# Fitting an antibody to the UPF0235 protein SAE02_22440

The antibody in this study covers a patch of strands on its target, along with the loops and a short helix beside them. The surface mixes small nonpolar side chains, exposed backbone and charges of both signs. It belongs to SAE02_22440, a UPF0235 protein from Alphaproteobacteria. All structures and outcomes here are computed, with binding judged from modelled interfaces and never measured.

Target: MPFKPVADGVRIAVRLTPKASRNAIAGIASSGQGETVLKVMVTAVPEAGKANEALIKLLAKEWGIAKSSISLVAGATDRNKIVHVAGDAADLMARLSHGGVIRTDT

Starting antibody Fv: VH: QVQLLESGAELARPGASVKLSCKASGYTFTNFYMQWVRQRPGQGLEWIGAINPGSGTTRYSQKFKGKATLTADTSSSTASMQLSSLASEDSAVYYCARFSPPDSYWGQGTSVTVSS VL: DIQMTQSPSSLSASLGGKVTITCKANQDIDNNLAWYQHKPGKGPRLLIYYASQLASGISSRFSGSGSGRDYSFSISNLEPEDAATYYCLQSERFPLTFGGGTKLEIK

A model of the two together, with the target as the first chain:
Amino acid sequence: MPFKPVADGVRIAVRLTPKASRNAIAGIASSGQGETVLKVMVTAVPEAGKANEALIKLLAKEWGIAKSSISLVAGATDRNKIVHVAGDAADLMARLSHGGVIRTDT
Amino acid sequence: QVQLLESGAELARPGASVKLSCKASGYTFTNFYMQWVRQRPGQGLEWIGAINPGSGTTRYSQKFKGKATLTADTSSSTASMQLSSLASEDSAVYYCARFSPPDSYWGQGTSVTVSS
Amino acid sequence: DIQMTQSPSSLSASLGGKVTITCKANQDIDNNLAWYQHKPGKGPRLLIYYASQLASGISSRFSGSGSGRDYSFSISNLEPEDAATYYCLQSERFPLTFGGGTKLEIK
Repeated sequence: MPFKPVADGVRIAVRLTPKASRNAIAGIASSGQGETVLKVMVTAVPEAGKANEALIKLLAKEWGIAKSSISLVAGATDRNKIVHVAGDAADLMARLSHGGVIRTDT
Repeated sequence: QVQLLESGAELARPGASVKLSCKASGYTFTNFYMQWVRQRPGQGLEWIGAINPGSGTTRYSQKFKGKATLTADTSSSTASMQLSSLASEDSAVYYCARFSPPDSYWGQGTSVTVSS
Repeated sequence: DIQMTQSPSSLSASLGGKVTITCKANQDIDNNLAWYQHKPGKGPRLLIYYASQLASGISSRFSGSGSGRDYSFSISNLEPEDAATYYCLQSERFPLTFGGGTKLEIK
């Protein structure tokens, strides 16, 4: 799973596709060597941080959490990103692993 | 903008208790752990513990179990730390902080002096 | 518990120079490591997060690197205001733990 608990939240490995036809969580894909990523598409262009902003907005909406709880901790200029979601790690892991990602339109 | 405003300096006798407060503003108080850190004179930074104000979950450094008690009041967006059975080694500057990459927010520090 | 061993405990360096500080964890911390600057009378200031990422508003004279258990922090082109104590902090799991600190003096 692309989700890893840390002390004060969850890290998420994301592969972002900008300039897509729609904004969506596209599912989970292999990144090689047994690792996985959450595939996300946004319509926003990859310029001036617009795709990153769209990514955060989409995840906040899909997971029902505040945008301010979501940040990029790596990959600001890379399609492969590490996202941090602040909160209780156990509660977030249960929510993210169980529901929202598995039901994407893939 | 995020601000953490700590209560004022404390002067206490050995064996007493004090309660330090940290009022948060500029963010959703219940969404982040509030951290507590101290620095004794001439010493490094020590992590004391953290509280999740939304769930009430607390975590403590082993050294501070029984010494520190963390609470949070969501109606006032205020985290508090009670220090009990004060001794001279508890004299320090105490910080509240929110560790939230790519940023970190700290209170201004509260000085606690324990003297006989 | 994760223990952080920071070295050196102090160092002295000249203006315009470069210094490097290390932190070693006794367990893998997967880049969940921050570097802080702390000056007397002020709260700590975040410089580096996630091992290598510059915090908001921080000069690129500061840098971090490493992975697994072994991490380094460097300051290039030293300036007088860099005189401070520097700490690493791991956030892989509770309890959070600081390194012992490195006092930097500018001579």

Heavy and light chain residues carry the prefixes H: and L:, and target residues have none. Numbering is sequential along each chain.

At the start, L:Asp30 forms a salt bridge with Lys4, and L:Ser91 and L:Glu92 pair backbone to backbone with Ala7. L:Tyr49, L:Tyr50 and H:Pro101 gather around Val73, while H:Tyr33 rests against Asp8. Each mutant is made from the running best and compared with it.

## 1. L:Y50P and L:S91D

This pair is predicted to be severely damaging. L:Tyr50 in CDR-L2 covers Val73, Ala74 and Ile82, and L:Ser91 in CDR-L3 hydrogen-bonds to Ala7, but the mutant cannot be placed reliably on the target. Proline removes a broad aromatic surface and aspartate brings negative charge near Asp8, so either could be responsible.

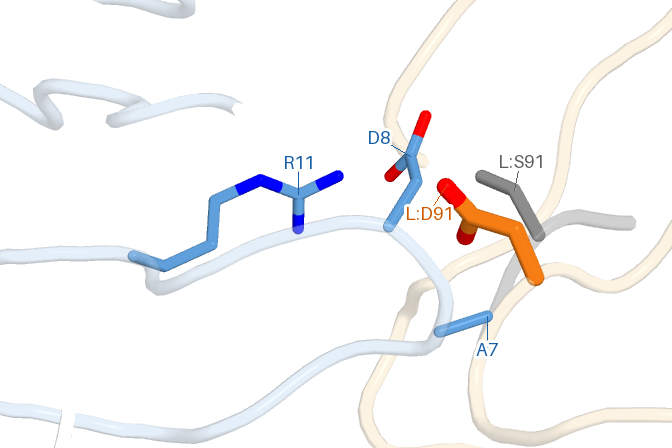
L:S91D beside Ala7, Asp8 and Arg11, with the old side chain gray, the new one orange and target residues blue. Only one of the repeated predictions is pictured each time, with dashes for its possible hydrogen bonds; the description keeps to bonds found in a majority of the models.

## 2. H:F99H, H:P102I and L:S91Y

These mutations are expected to hurt. In CDR-H3, H:Ile102 settles against Ser71 and Val73, where proline only brushed Ser71, and H:His99 stays as marginal to Asp8 as phenylalanine was. L:Tyr91 keeps the Ala7 bond, and L:Tyr50 gains contact with Arg11. However, H:Pro101 loses its backbone hydrogen bond to Ser71, which may outweigh the added packing.

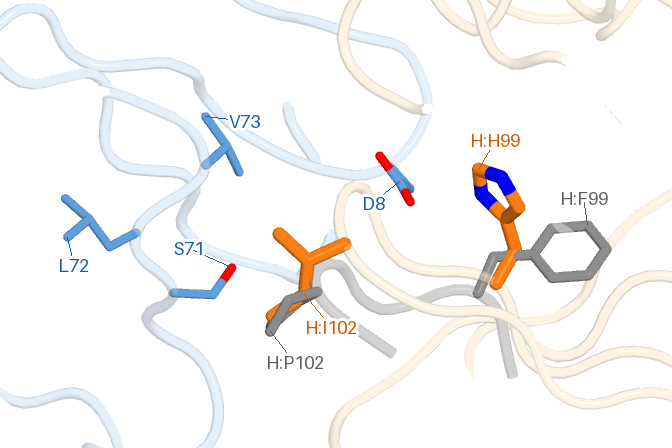
H:P102I and H:F99H with Asp8, Ser71, Leu72 and Val73.

## 3. L:N32V, L:E92I and L:F94W

The combination is predicted to be highly advantageous, and it becomes the running best. In CDR-L1, L:Val32 trades asparagine's hydrogen bond to Arg11 for packing against Val6 and Arg11. L:Ile92 retains the backbone bond to Ala7, and L:Tyr50 now reaches Arg11.

Where phenylalanine simply lay against Ala7, L:Trp94 also covers Asp8 and hydrogen-bonds to the Ala7 backbone. Tryptophan's larger ring and its NH donor plausibly suit this exposed loop, though the three mutations share the credit.

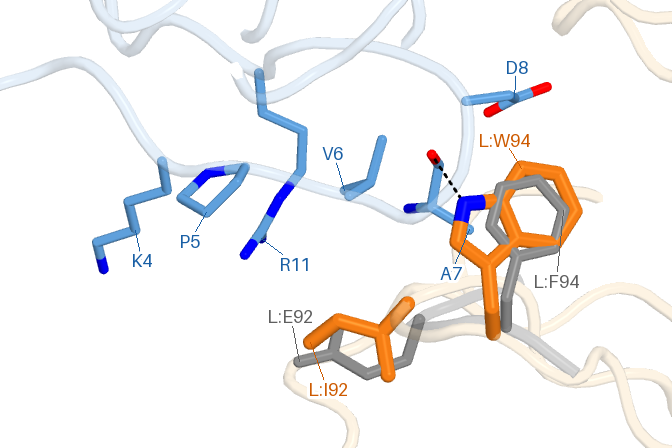
L:E92I and L:F94W alongside Lys4 through Asp8, and Arg11.

## 4. H:P101L, L:I92L and L:L96F

Together, these are expected to hurt badly. H:Leu101 preserves proline's contacts with Ser71, Val73 and His84, and L:Leu92 keeps the Ala7 bond. L:Phe96 presses against Ala7 and Asp8, where leucine only grazed Ala7. The contacts do not explain the loss.

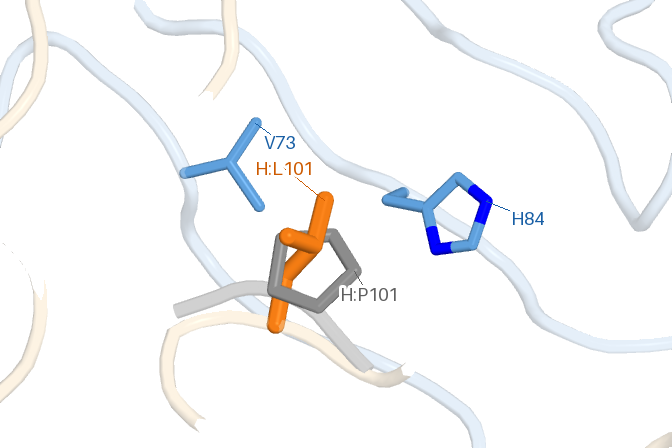
H:P101L next to Val73 and His84.

## 5. H:N31L, L:D30Y and L:W94L

The predicted effect is very damaging, and no dependable binding mode emerges. H:Asn31 in CDR-H1 only skims the target, but L:Asp30 forms salt bridges with Lys4 and Arg11 in the running best. Tyrosine cannot supply that charge, and leucine lacks the donor that L:Trp94 offers Ala7. Those losses are the likelier causes.

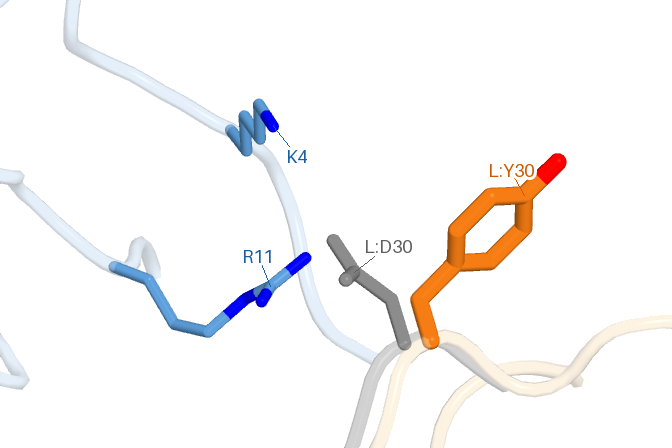
L:D30Y near Lys4 and Arg11, with the mutant laid onto the earlier design's pose.

## 6. H:S55T, L:V32N and L:R93Q

This set is predicted to be tolerated, leaving the running best in place. Neither serine nor threonine at H:55 holds a steady contact, and L:93 stays on the fringe of Ala7. Restoring L:Asn32 loosens the packing against Val6 and Arg11 at little apparent cost, which suggests that valine was not the main source of mutant 3's gain.

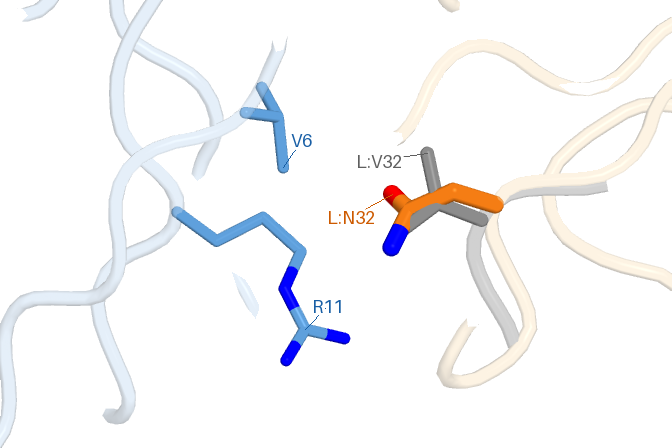
L:V32N with Val6 and Arg11.

## 7. H:N31D and L:I92T

The two changes are expected to hurt. H:Asp31 remains peripheral, near Ala66 and Ser68, and L:Thr92 keeps the Ala7 backbone bond. Elsewhere, H:Pro101 slips off His84. Both mutations add polarity, but the contacts do not show which is responsible.

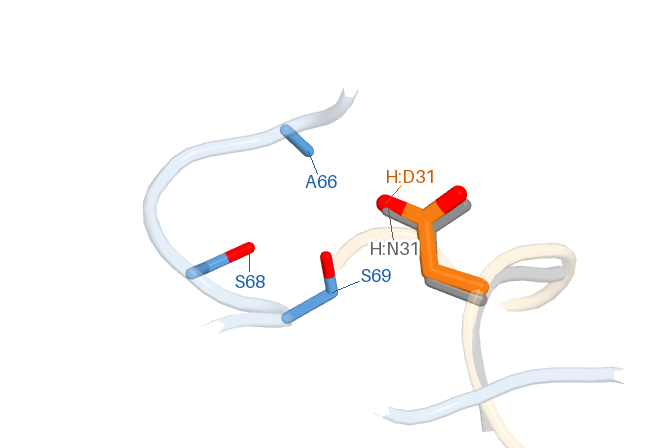
H:N31D near Ala66, Ser68 and Ser69.

## 8. L:D30T and L:Y50P

This mutant is predicted to be heavily damaging, and its position on the target is uncertain. Threonine lacks the charge that pairs L:Asp30 with Lys4 and Arg11. Proline can neither hydrogen-bond to Arg11 as L:Tyr50 does nor match its reach across Ala74 and Ile82. Removing both partners of Arg11 may be too much.

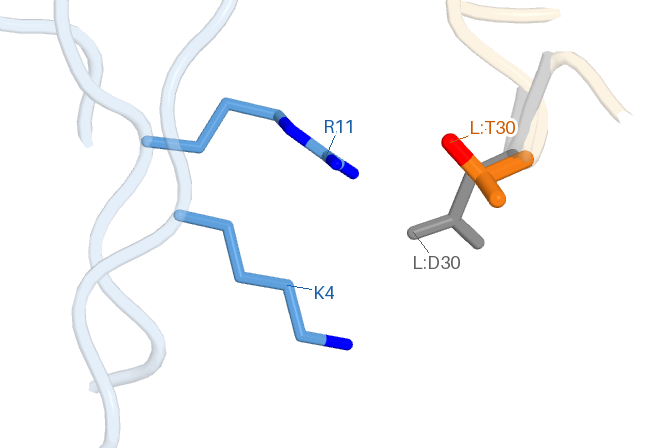
L:D30T by Lys4 and Arg11, with the mutant overlaid on the earlier design's pose.

## 9. H:N31Y, H:Q35L and H:P102G

These substitutions are expected to hurt greatly. The antibody adopts a different pose, in which H:Tyr31 lies against Pro5, Val6, Ala7 and Ala89 and bonds to the Ala7 backbone, a site the light chain held before. H:Leu35 loses glutamine's faint contact with Asp8, and H:Gly102 leaves Ser71 and Leu72 to graze Met1. The new contacts apparently cannot replace the old arrangement.

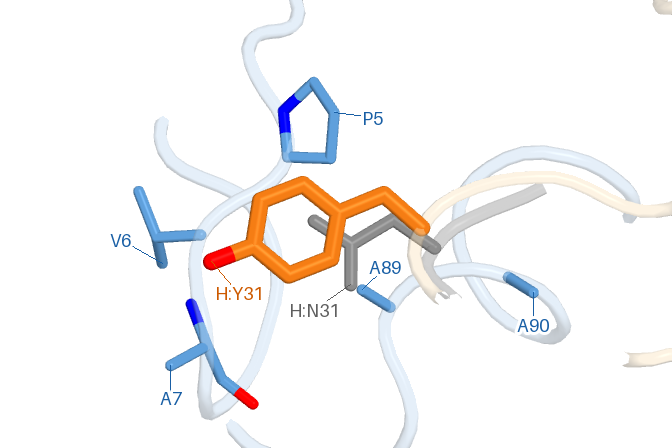
H:N31Y with Pro5, Val6, Ala7, Ala89 and Ala90, with the old binder laid onto the new pose.

## 10. L:Y50V and L:W94F

Shrinking these side chains is predicted to be strongly damaging. L:Val50 touches Val73 but gives up tyrosine's hold on Arg11, Ala74 and Ile82. L:Phe94 still meets Ala7, without tryptophan's hydrogen bond or its contact with Asp8. Each position loses both surface and a polar group, so both may contribute.

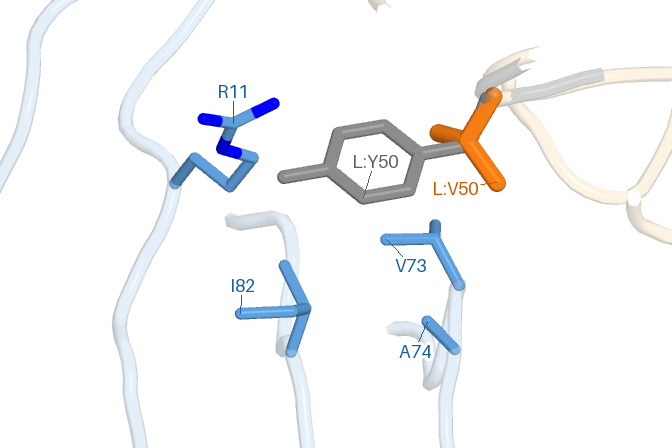
L:Y50V among Arg11, Val73, Ala74 and Ile82.

## 11. H:Y33D, H:N52R and L:R93F

The trio is expected to hurt severely, and the model finds no convincing placement. H:Asn52 and L:Arg93 have only glancing contacts to lose, with Asp88 and Ala7 respectively. H:Tyr33 rests on Asp8, so swapping its ring for a like charge could cause repulsion, although that change is not tested alone.

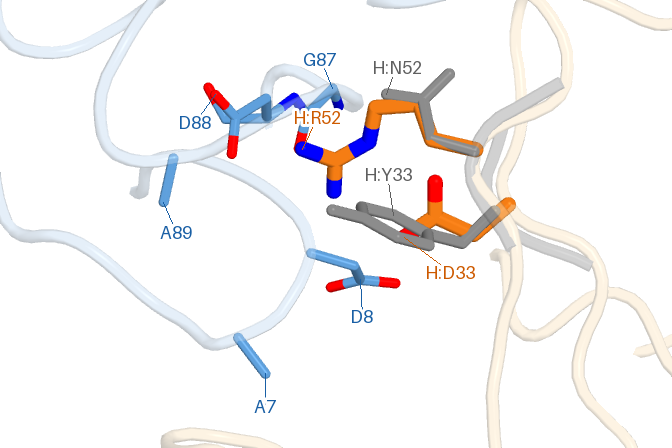
H:N52R and H:Y33D near Ala7, Asp8, Gly87, Asp88 and Ala89, with the mutant superposed on the earlier design's pose.

## 12. H:P101H, L:Y49S and L:I92L

These changes are predicted to be tolerated, and the running best stands. H:His101 keeps Val73 but loses Ser71 and His84, while the framework residue L:Ser49 lets go of Val73. L:Leu92 holds the Ala7 bond and adds contact with Val6, perhaps compensating. Its presence here points suspicion in mutant 4 toward H:P101L or L:L96F.

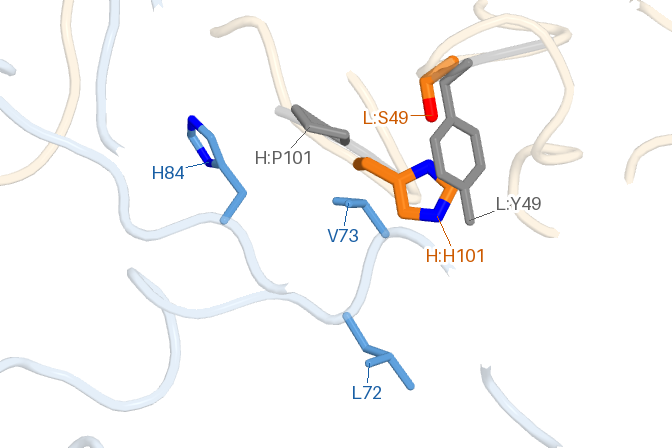
H:P101H and L:Y49S around Leu72, Val73 and His84.

## 13. H:P101I and L:Y50L

Predictions rate this pair as very damaging, with no trustworthy complex. Leucine is nonpolar enough for Ala74 and Ile82, but lacks the ring and hydroxyl with which L:Tyr50 engages Arg11. Branched isoleucine may also fit poorly where H:Pro101 meets Val73 and His84.

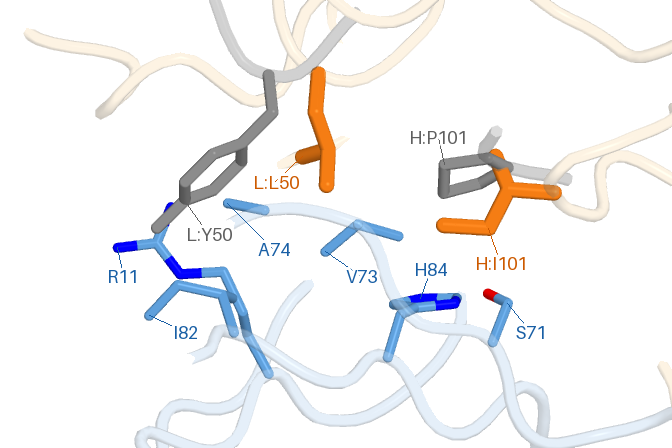
L:Y50L and H:P101I with Arg11, Ser71, Val73, Ala74, Ile82 and His84.

## 14. L:Q53M, L:S91W and L:R93Y

A large loss is expected from these mutations. L:Met53 touches Ala74 as glutamine did, and L:Tyr93 remains marginal. L:Trp91 keeps the Ala7 bond and adds contact with Val6, but the pose shifts and H:Pro101 loses Val73 and His84. The bulk at L:91 may push the antibody out of position.

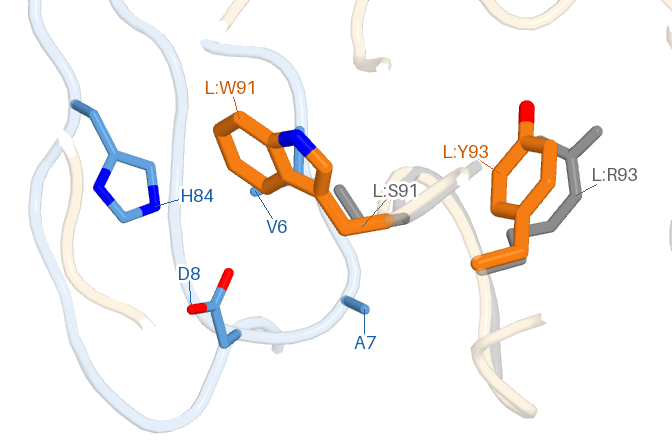
L:S91W and L:R93Y with Val6, Ala7, Asp8 and His84.

## 15. H:N52Y and H:T57K

This CDR-H2 pair is predicted to be advantageous and becomes the running best. H:Tyr52 lies across Gly87 and Asp88, where asparagine only brushed Asp88. H:Lys57 replaces an unengaged threonine and forms a salt bridge with Asp88. H:Arg59 joins it there, H:Tyr33 gains Gly87, and L:Tyr49 bonds to the Val73 backbone. A ring over exposed glycine and a positive charge beside aspartate both make chemical sense, though their effects are not separated.

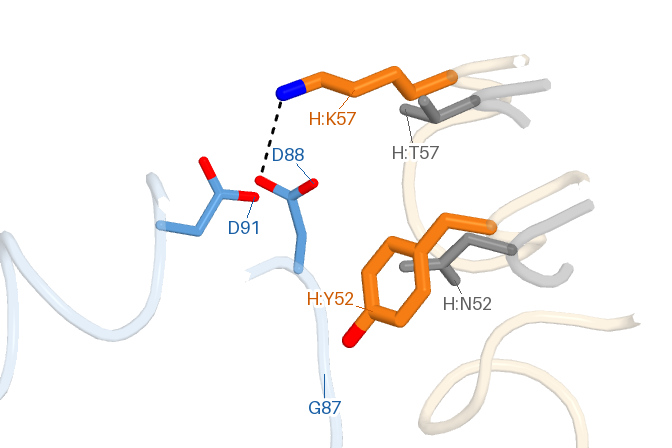
H:N52Y and H:T57K with Gly87, Asp88 and Asp91.

## What this target wants

Mutant 15 is the best design overall, carrying L:N32V, L:E92I, L:F94W, H:N52Y and H:T57K. It is predicted to bind far better than the start, with a confidently modelled interface.

Final Fv: VH: QVQLLESGAELARPGASVKLSCKASGYTFTNFYMQWVRQRPGQGLEWIGAIYPGSGKTRYSQKFKGKATLTADTSSSTASMQLSSLASEDSAVYYCARFSPPDSYWGQGTSVTVSS VL: DIQMTQSPSSLSASLGGKVTITCKANQDIDNVLAWYQHKPGKGPRLLIYYASQLASGISSRFSGSGSGRDYSFSISNLEPEDAATYYCLQSIRWPLTFGGGTKLEIK

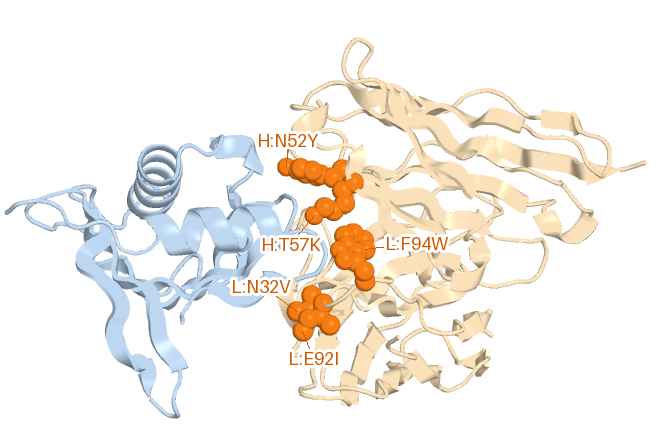
The final complex, with the target pale blue, the binder pale orange and side chains that differ from the start as orange spheres.

The predictions favor complementary charges at both ends of the patch: L:Asp30 for Lys4 and Arg11, and H:Lys57 and H:Arg59 for Asp88. They also favor aromatic side chains that can hydrogen-bond. L:Trp94 covers Ala7 and Asp8, H:Tyr33 and H:Tyr52 cover Gly87 and Asp88, and L:Tyr50 finally spans Arg11 and Val73 while bonding to His84.

The backbones of L:91 and L:92 hold Ala7, faring best with a small serine at the first and isoleucine or leucine at the second. H:Pro101 suits Val73 and His84, though histidine is tolerated in one combination. L:32, L:49 and H:55 appear more forgiving.

Every mutant that replaces L:Asp30, L:Tyr50, L:Ser91 or L:Trp94 is predicted to be worse, as are those with aspartate at H:33 or leucine or isoleucine at H:101. These changes always come with others, so individual blame remains an inference, but they are the ones to avoid first.